# Fitting a minibinder to 4a-hydroxytetrahydrobiopterin dehydratase

A tyrosine stands out from one helix of Halothiobacillus 4a-hydroxytetrahydrobiopterin dehydratase, beside a stretch rich in leucine. This surface is the target for a 75-residue minibinder. Every verdict on binding here comes from a computed assessment of a modelled structure, with nothing measured.

Target: METHTPLHARWHIENAHLATTIQTGDYKSAVLLVNAIAYLAEQHQHHPTMTLGYNRLDIRITTHDAGRLTEKDHRLAFEIDRLLAH

Starting binder: AMFPRFFALKKAAREGKVSQEAADRGERYVLETLKLMEQLGEAGLSERTVADLEQQKADVIENFHRHVDEVEAAN

The binder's first helix lies across target L32 and L33 and reaches the loop carrying T24, G25 and D26. Its second helix runs from target K28 to Y39, and its N-terminus meets the target's C-terminus. Replacements always refer to the binder. Each mutant is compared with the baseline, the best design so far, which is initially the starting binder.

## Mutant 1

Q: Binder L34 rests against target L32, N35, A36 and Y39. What does L34Y do?

A: The mutant is much less likely to bind, by the model. Of those four partners, tyrosine keeps only A36, and binder M37 loses target L40. The ring probably fits poorly where branched leucine nestles against the helix.

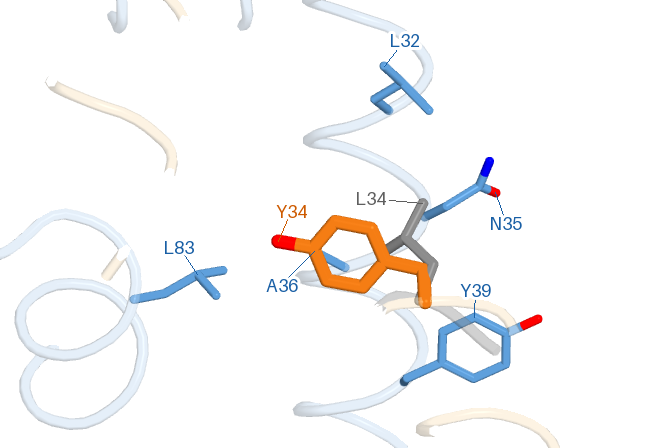
L34Y near target L32, N35, A36 and Y39, with the old side chain gray, the new one orange and target residues blue. These views use one predicted model apiece and draw its polar contacts as dashes; some don't hold up in repeat predictions, and the text doesn't count them.

## Mutant 2

Q: Binder F7 touches target I22, T24 and S29. How does F7Y, which adds one hydroxyl, fare?

A: It is predicted to bind far more weakly. Tyrosine retains T24 and S29 but loses I22. The hydroxyl may be hard to accommodate near that nonpolar strand residue.

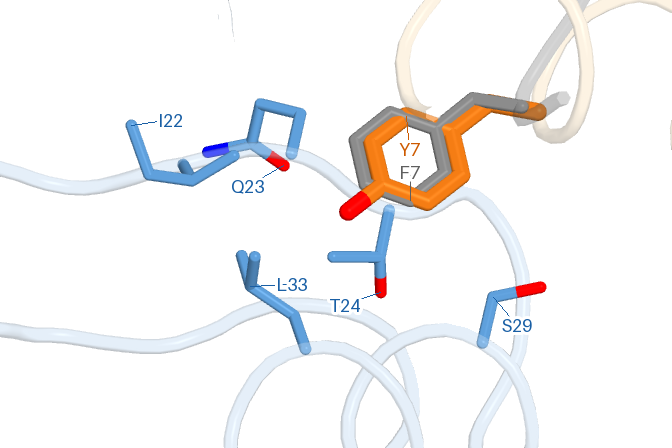
F7Y beside target I22, T24 and S29.

## Mutant 3

Q: Binder P4 contacts target L84, R14 engages target G25 and D26, and E38 leans on target Y39. What follows from P4K, R14E and E38H together?

A: They are predicted to impair binding severely, and the model cannot place the binder reliably. Turning a salt bridge to D26 into a like-charge pair is a plausible cause, but the three effects cannot be separated.

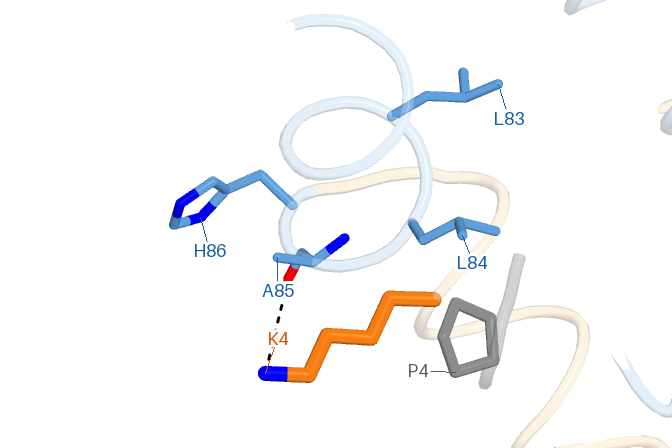
P4K near target L83, L84, A85 and H86.

## Mutant 4

Q: Binder M2 grazes target L83, F7 meets target I22, T24 and S29, and E38 touches target Y39. What about M2I, F7E and E38D?

A: This mutant underperforms badly in silico, with no dependable binding arrangement. A carboxylate would be costly to bury where the phenyl ring sits, though F7E is not isolated here.

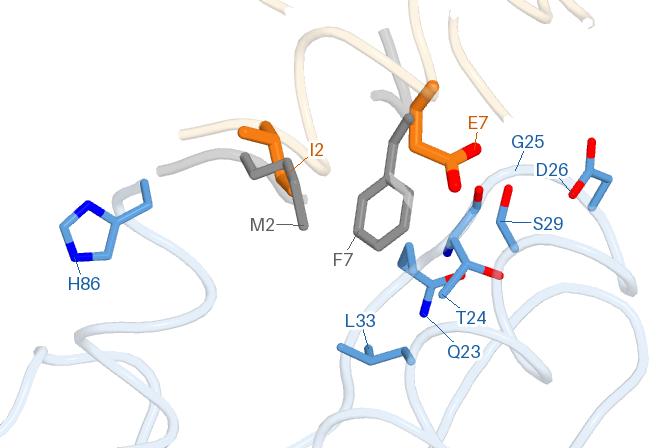
F7E and M2I, with target T24, D26, S29, L33 and H86.

## Mutant 5

Q: Can L34R stand in for the leucine that contacts target L32, N35, A36 and Y39?

A: Predicted binding is much weaker. Arginine reaches L32 and N35 but misses A36 and Y39, and binder A1 loses its backbone hydrogen bond to target A85. Together with L34Y, this suggests a spot suited to a compact hydrophobic side chain.

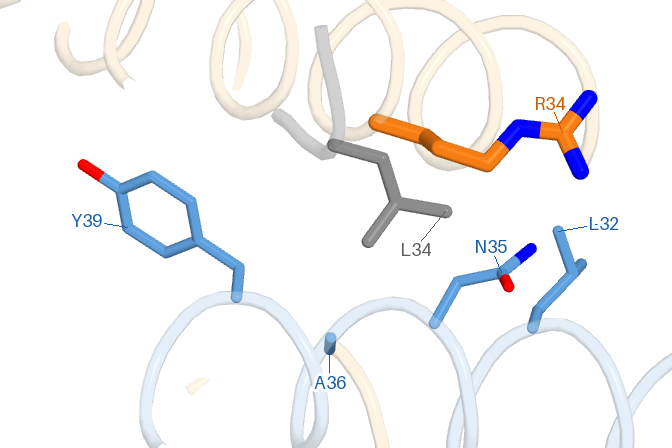
L34R against target L32, N35, A36 and Y39.

## Mutant 6

Q: Binder E38 lies against target Y39. What happens with E38D alone?

A: Predicted binding is essentially unchanged, and the baseline stays. The shorter aspartate still reaches Y39, so this replacement alone is unlikely to explain mutant 4.

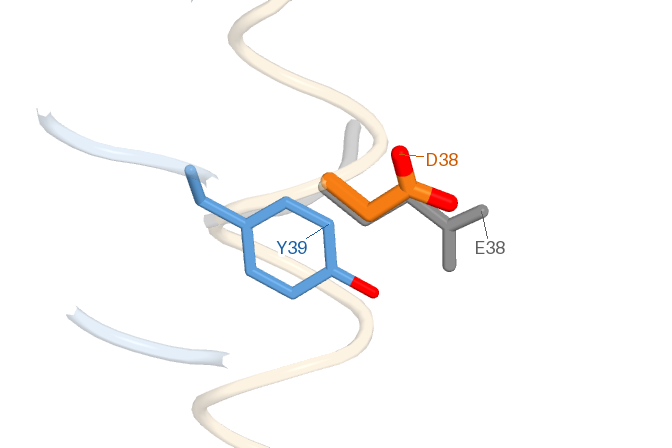
E38D next to target Y39.

## Mutant 7

Q: F7N puts a small amide where the binder's ring meets target I22, T24 and S29. What is the effect?

A: The binder becomes far less likely to bind, by the model. Asparagine hydrogen-bonds to S29 and the T24 backbone, and further hydrogen bonds appear elsewhere, but the I22 contact disappears. These polar gains apparently cannot repay the loss of a buried nonpolar ring.

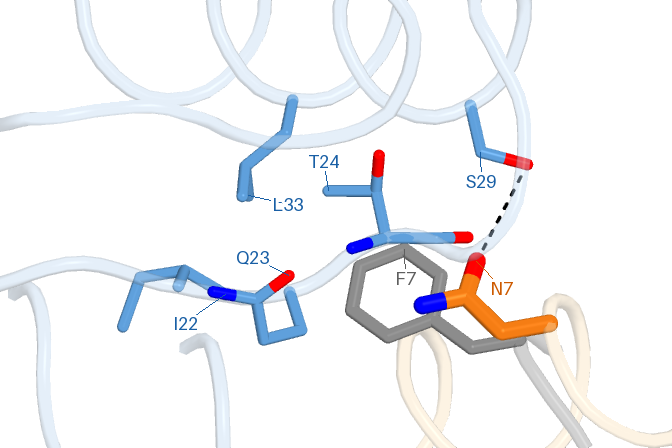
F7N among target I22, T24 and S29.

## Mutant 8

Q: Binder R14 hydrogen-bonds to the target G25 backbone and pairs with D26, while E38 touches target Y39 and L40 brushes target Q43. How do R14A, E38I and L40I fare?

A: The trio underperforms heavily in silico, leaving the binder's placement uncertain. Alanine cannot make either of arginine's polar links, which may matter, although the other replacements could share the blame.

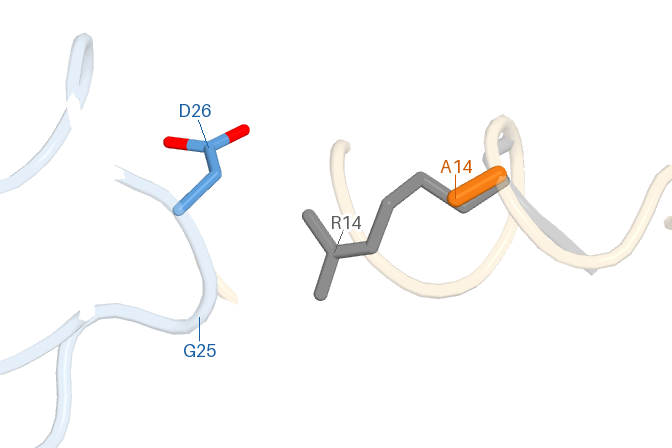
R14A near target G25 and D26.

## Mutant 9

Q: Binder A1 contacts target L84 and A85, with a backbone hydrogen bond to A85. What does A1S bring?

A: It is predicted to bind more tightly and becomes the baseline. Serine keeps the A85 bond and adds one to the target L83 backbone, while binder L31 now touches target L32. The small polar residue may help cap the target's last helix, whose terminal carbonyls lack partners within the helix.

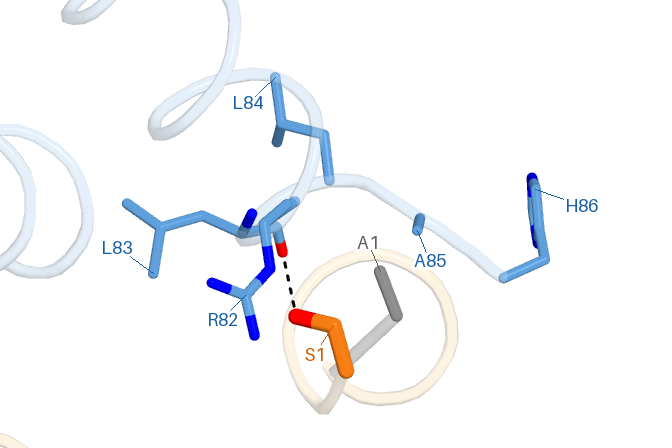
A1S beside target L83, L84 and A85.

## Mutant 10

Q: Binder K10 forms a salt bridge with target D26. What comes of reversing its charge with K10E?

A: The mutant performs about as well in silico, and the A1S baseline remains. Glutamate sits near the like-charged D26 but forms a salt bridge with target K28. With opposite charges side by side on the target, one pairing seems to substitute for the other.

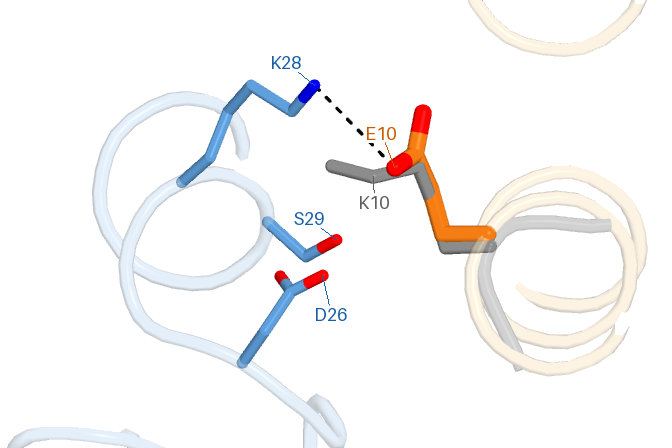
K10E near target D26, K28 and S29.

## Mutant 11

Q: Binder K10 pairs with target D26, whereas E32 and G41 have no lasting target contact. What do K10R, E32R and G41L do?

A: They are predicted to impair binding greatly, and no trustworthy complex emerges. Contacts do not explain this. K10R preserves the charge, so the other replacements might be disturbing the binder's own structure.

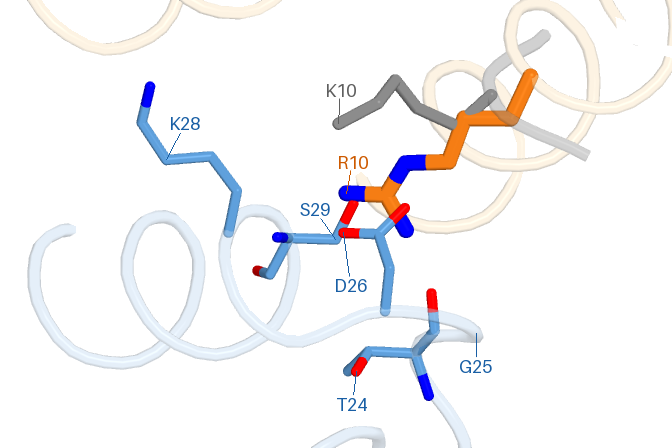
K10R near target D26 and K28, with the mutant laid onto the earlier design's pose.

## Mutant 12

Q: Binder S1 bonds to the backbone of target L83 and A85, R14 holds target G25 and D26, and M37 covers target A36, Y39 and L40. What about S1Y, R14K and M37Y?

A: Binding is predicted to be much weaker. Y1 loses the L83 hydrogen bond, K14 keeps the G25 bond but loses D26, and Y37 touches only Y39. Any of these losses could contribute.

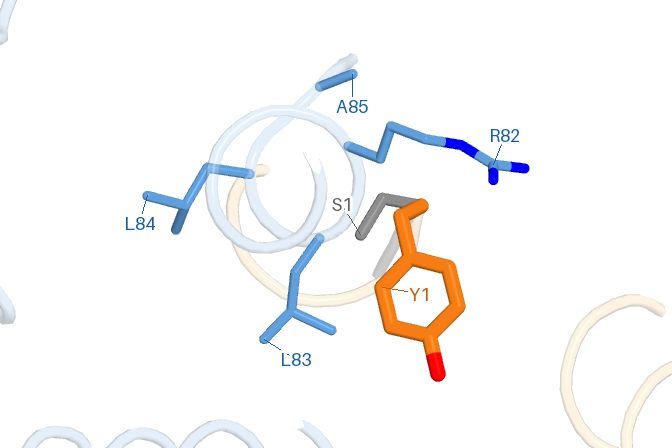
S1Y near target L83, L84 and A85.

## Mutant 13

Q: Binder F6 touches target S29 and L32, E27 contacts L32 and pairs with K28 on the target, and M37 spans target A36, Y39 and L40. How do F6Y, E27D and M37V compare?

A: The model finds little difference, so the baseline holds. Y6 keeps both partners and D27 keeps the salt bridge, while V37 reaches only Y39. Preserving the ring and the charge may suffice, though gains and losses could be cancelling.

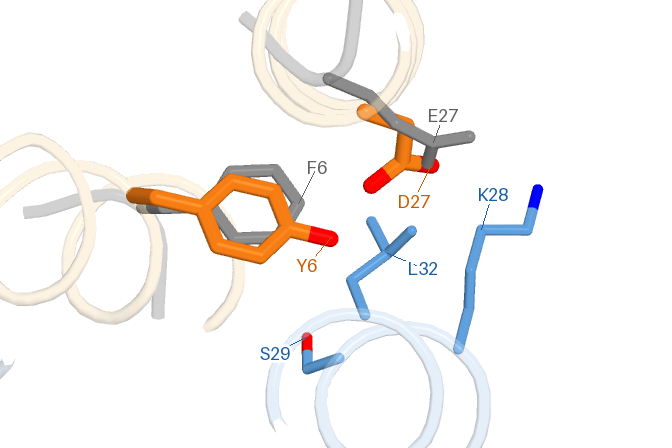
F6Y and E27D with target K28, S29 and L32.

## Mutant 14

Q: Binder P4 touches target L84 and H86, K10 pairs with target D26, and T33 has no persistent target partner. What results from P4F, K10R and T33F?

A: The combination is predicted to improve binding, and all three join A1S in the baseline. F4 contacts target I22 and L84, and F33 reaches target L83 and H86. R10 keeps the D26 salt bridge, though close to the positive target K28. Binder S1 trades its earlier hydrogen bonds for one to the target L84 backbone, and M37 gains target L83. Added hydrophobic burial is a likely reason, but no single replacement can be credited.

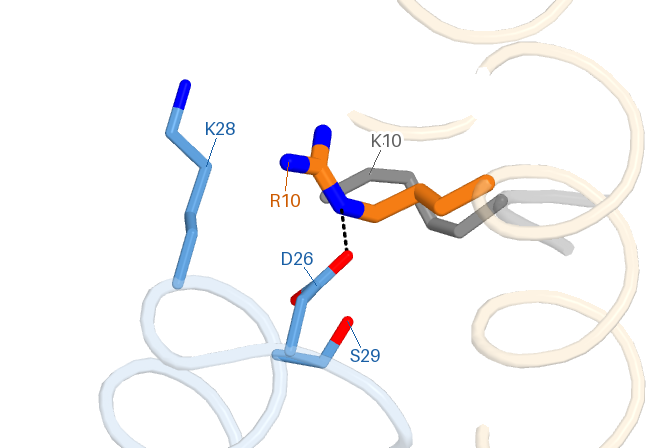
K10R beside target D26, K28 and S29.

## Mutant 15

Q: Binder F6 rests on target S29 and L32. How does F6E change things?

A: Binding becomes much less likely, by the model. Glutamate touches only L32, and binder R14 loses its hydrogen bond to target G25. A charged group probably makes a poor cover for a leucine that either phenylalanine or tyrosine can shield.

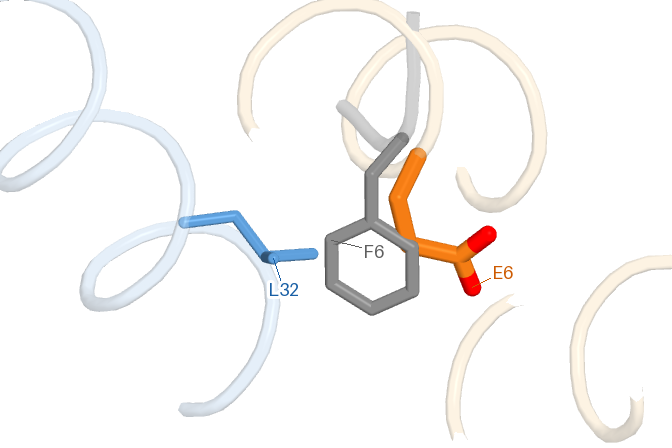
F6E near target L32, with the old binder laid onto the new pose.

## Mutant 16

Q: Binder M2 skims target H86, F6 contacts target S29 and L32, and F7 now contacts target T24 and S29. What do M2L, F6G and F7Y produce?

A: The mutant underperforms by a wide margin in silico. The binder shifts: L2 has no regular partner, G6 scarcely reaches target L32, and Y7 adds target L33. Glycine removes a ring and tends to loosen helices, while F7Y has already fared poorly alone, so both are suspects.

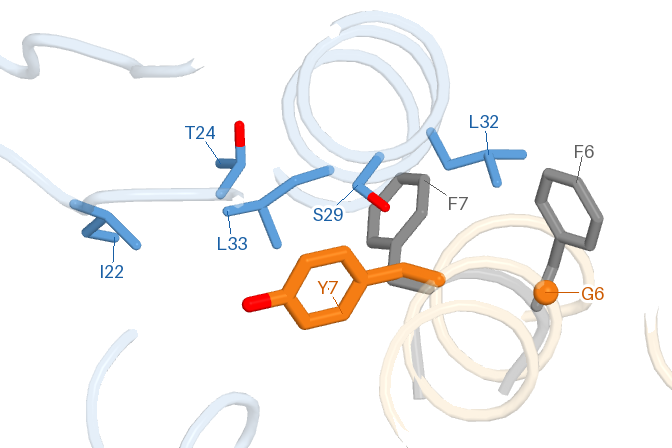
F7Y and F6G near target T24, S29, L32 and L33, with the old binder laid onto the new pose.

## Mutant 17

Q: Binder F6 and F7 together cover target T24, S29 and L32, while R14 grips target G25 and D26. What is the effect of F6W, F7Q and R14T?

A: The model predicts far weaker binding. W6 keeps its partners and adds target K28, but Q7 only brushes the surface and T14 loses steady contact. The losses at positions 7 and 14 seem the likelier causes, leaving tryptophan's own effect unknown.

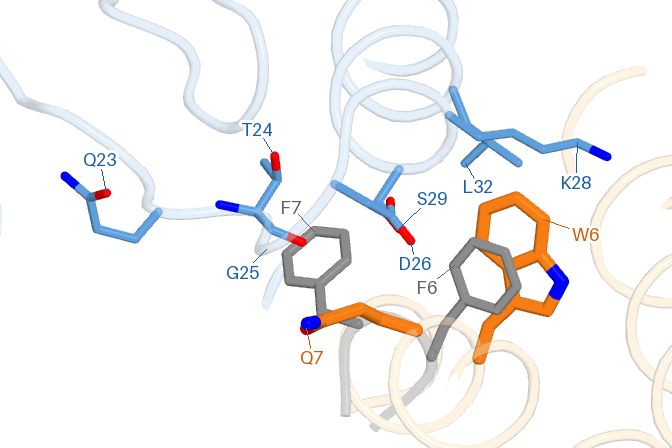
F7Q and F6W with target T24, G25, D26, K28, S29 and L32.

## Mutant 18

Q: Binder M37 lies against target A36, Y39, L40 and L83. How does M37H fare?

A: It is less likely to bind, by the model. Histidine keeps the first three contacts and gains hydrogen bonds involving target A36 and Q43, but loses L83. Binder V30 also loses target L32. Since nonpolar valine is tolerated in mutant 13, the polar ring may be a bigger problem than the lost reach.

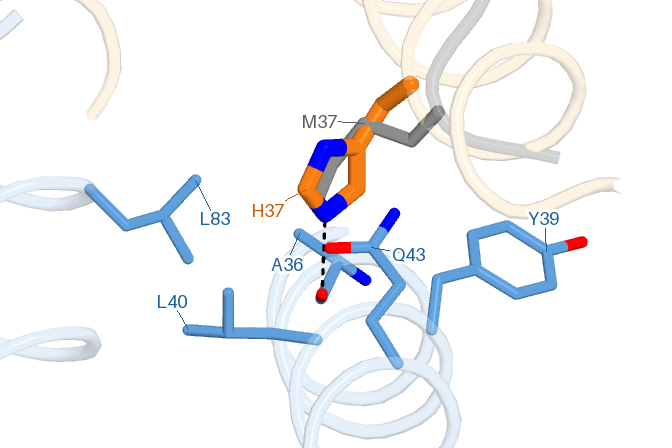
M37H among target A36, Y39, L40, Q43 and L83.

## What this target wants

The best design is mutant 14, carrying A1S, P4F, K10R and T33F. It far outperforms the starting binder in silico, and its interface is modelled with confidence.

Final binder: SMFFRFFALRKAAREGKVSQEAADRGERYVLEFLKLMEQLGEAGLSERTVADLEQQKADVIENFHRHVDEVEAAN

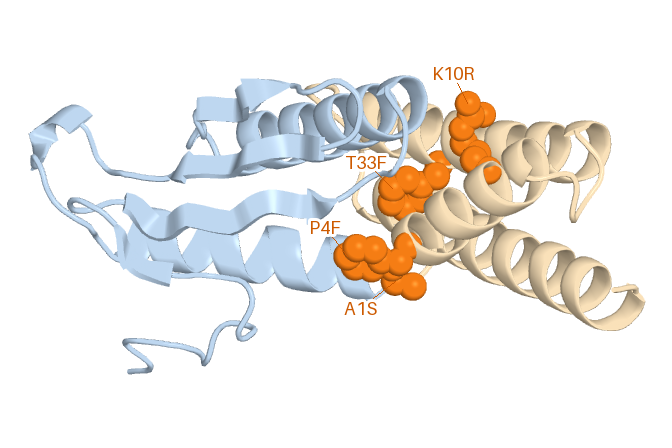
The final complex, with the target pale blue, the binder pale orange and side chains that differ from the start as orange spheres.

The predictions favor a hydrophobic core on the binder: phenylalanine at 7 against target T24 and S29, an aromatic ring at 6 over target L32, leucine at 34 by target A36, and a nonpolar residue at 37 near target Y39. Binder F3, never varied, covers target L33, A36 and L83. Phenylalanines at 4 and 33 extend the core toward the target's C-terminus, with support only as part of a combination.

At the rim, the predictions favor serine at binder position 1 for backbone hydrogen bonding and arginine at 14 for target G25 and D26, although R14 is only ever replaced alongside other residues. Binder position 10 tolerates either charge, and either acid appears to serve at 27, opposite target K28, and at 38, beside target Y39.

The choices to avoid, by the model, are tyrosine or asparagine at binder position 7, glutamate at 6, tyrosine or arginine at 34, and histidine at 37. On this surface, new hydrogen bonds are not predicted to make up for lost hydrophobic fit.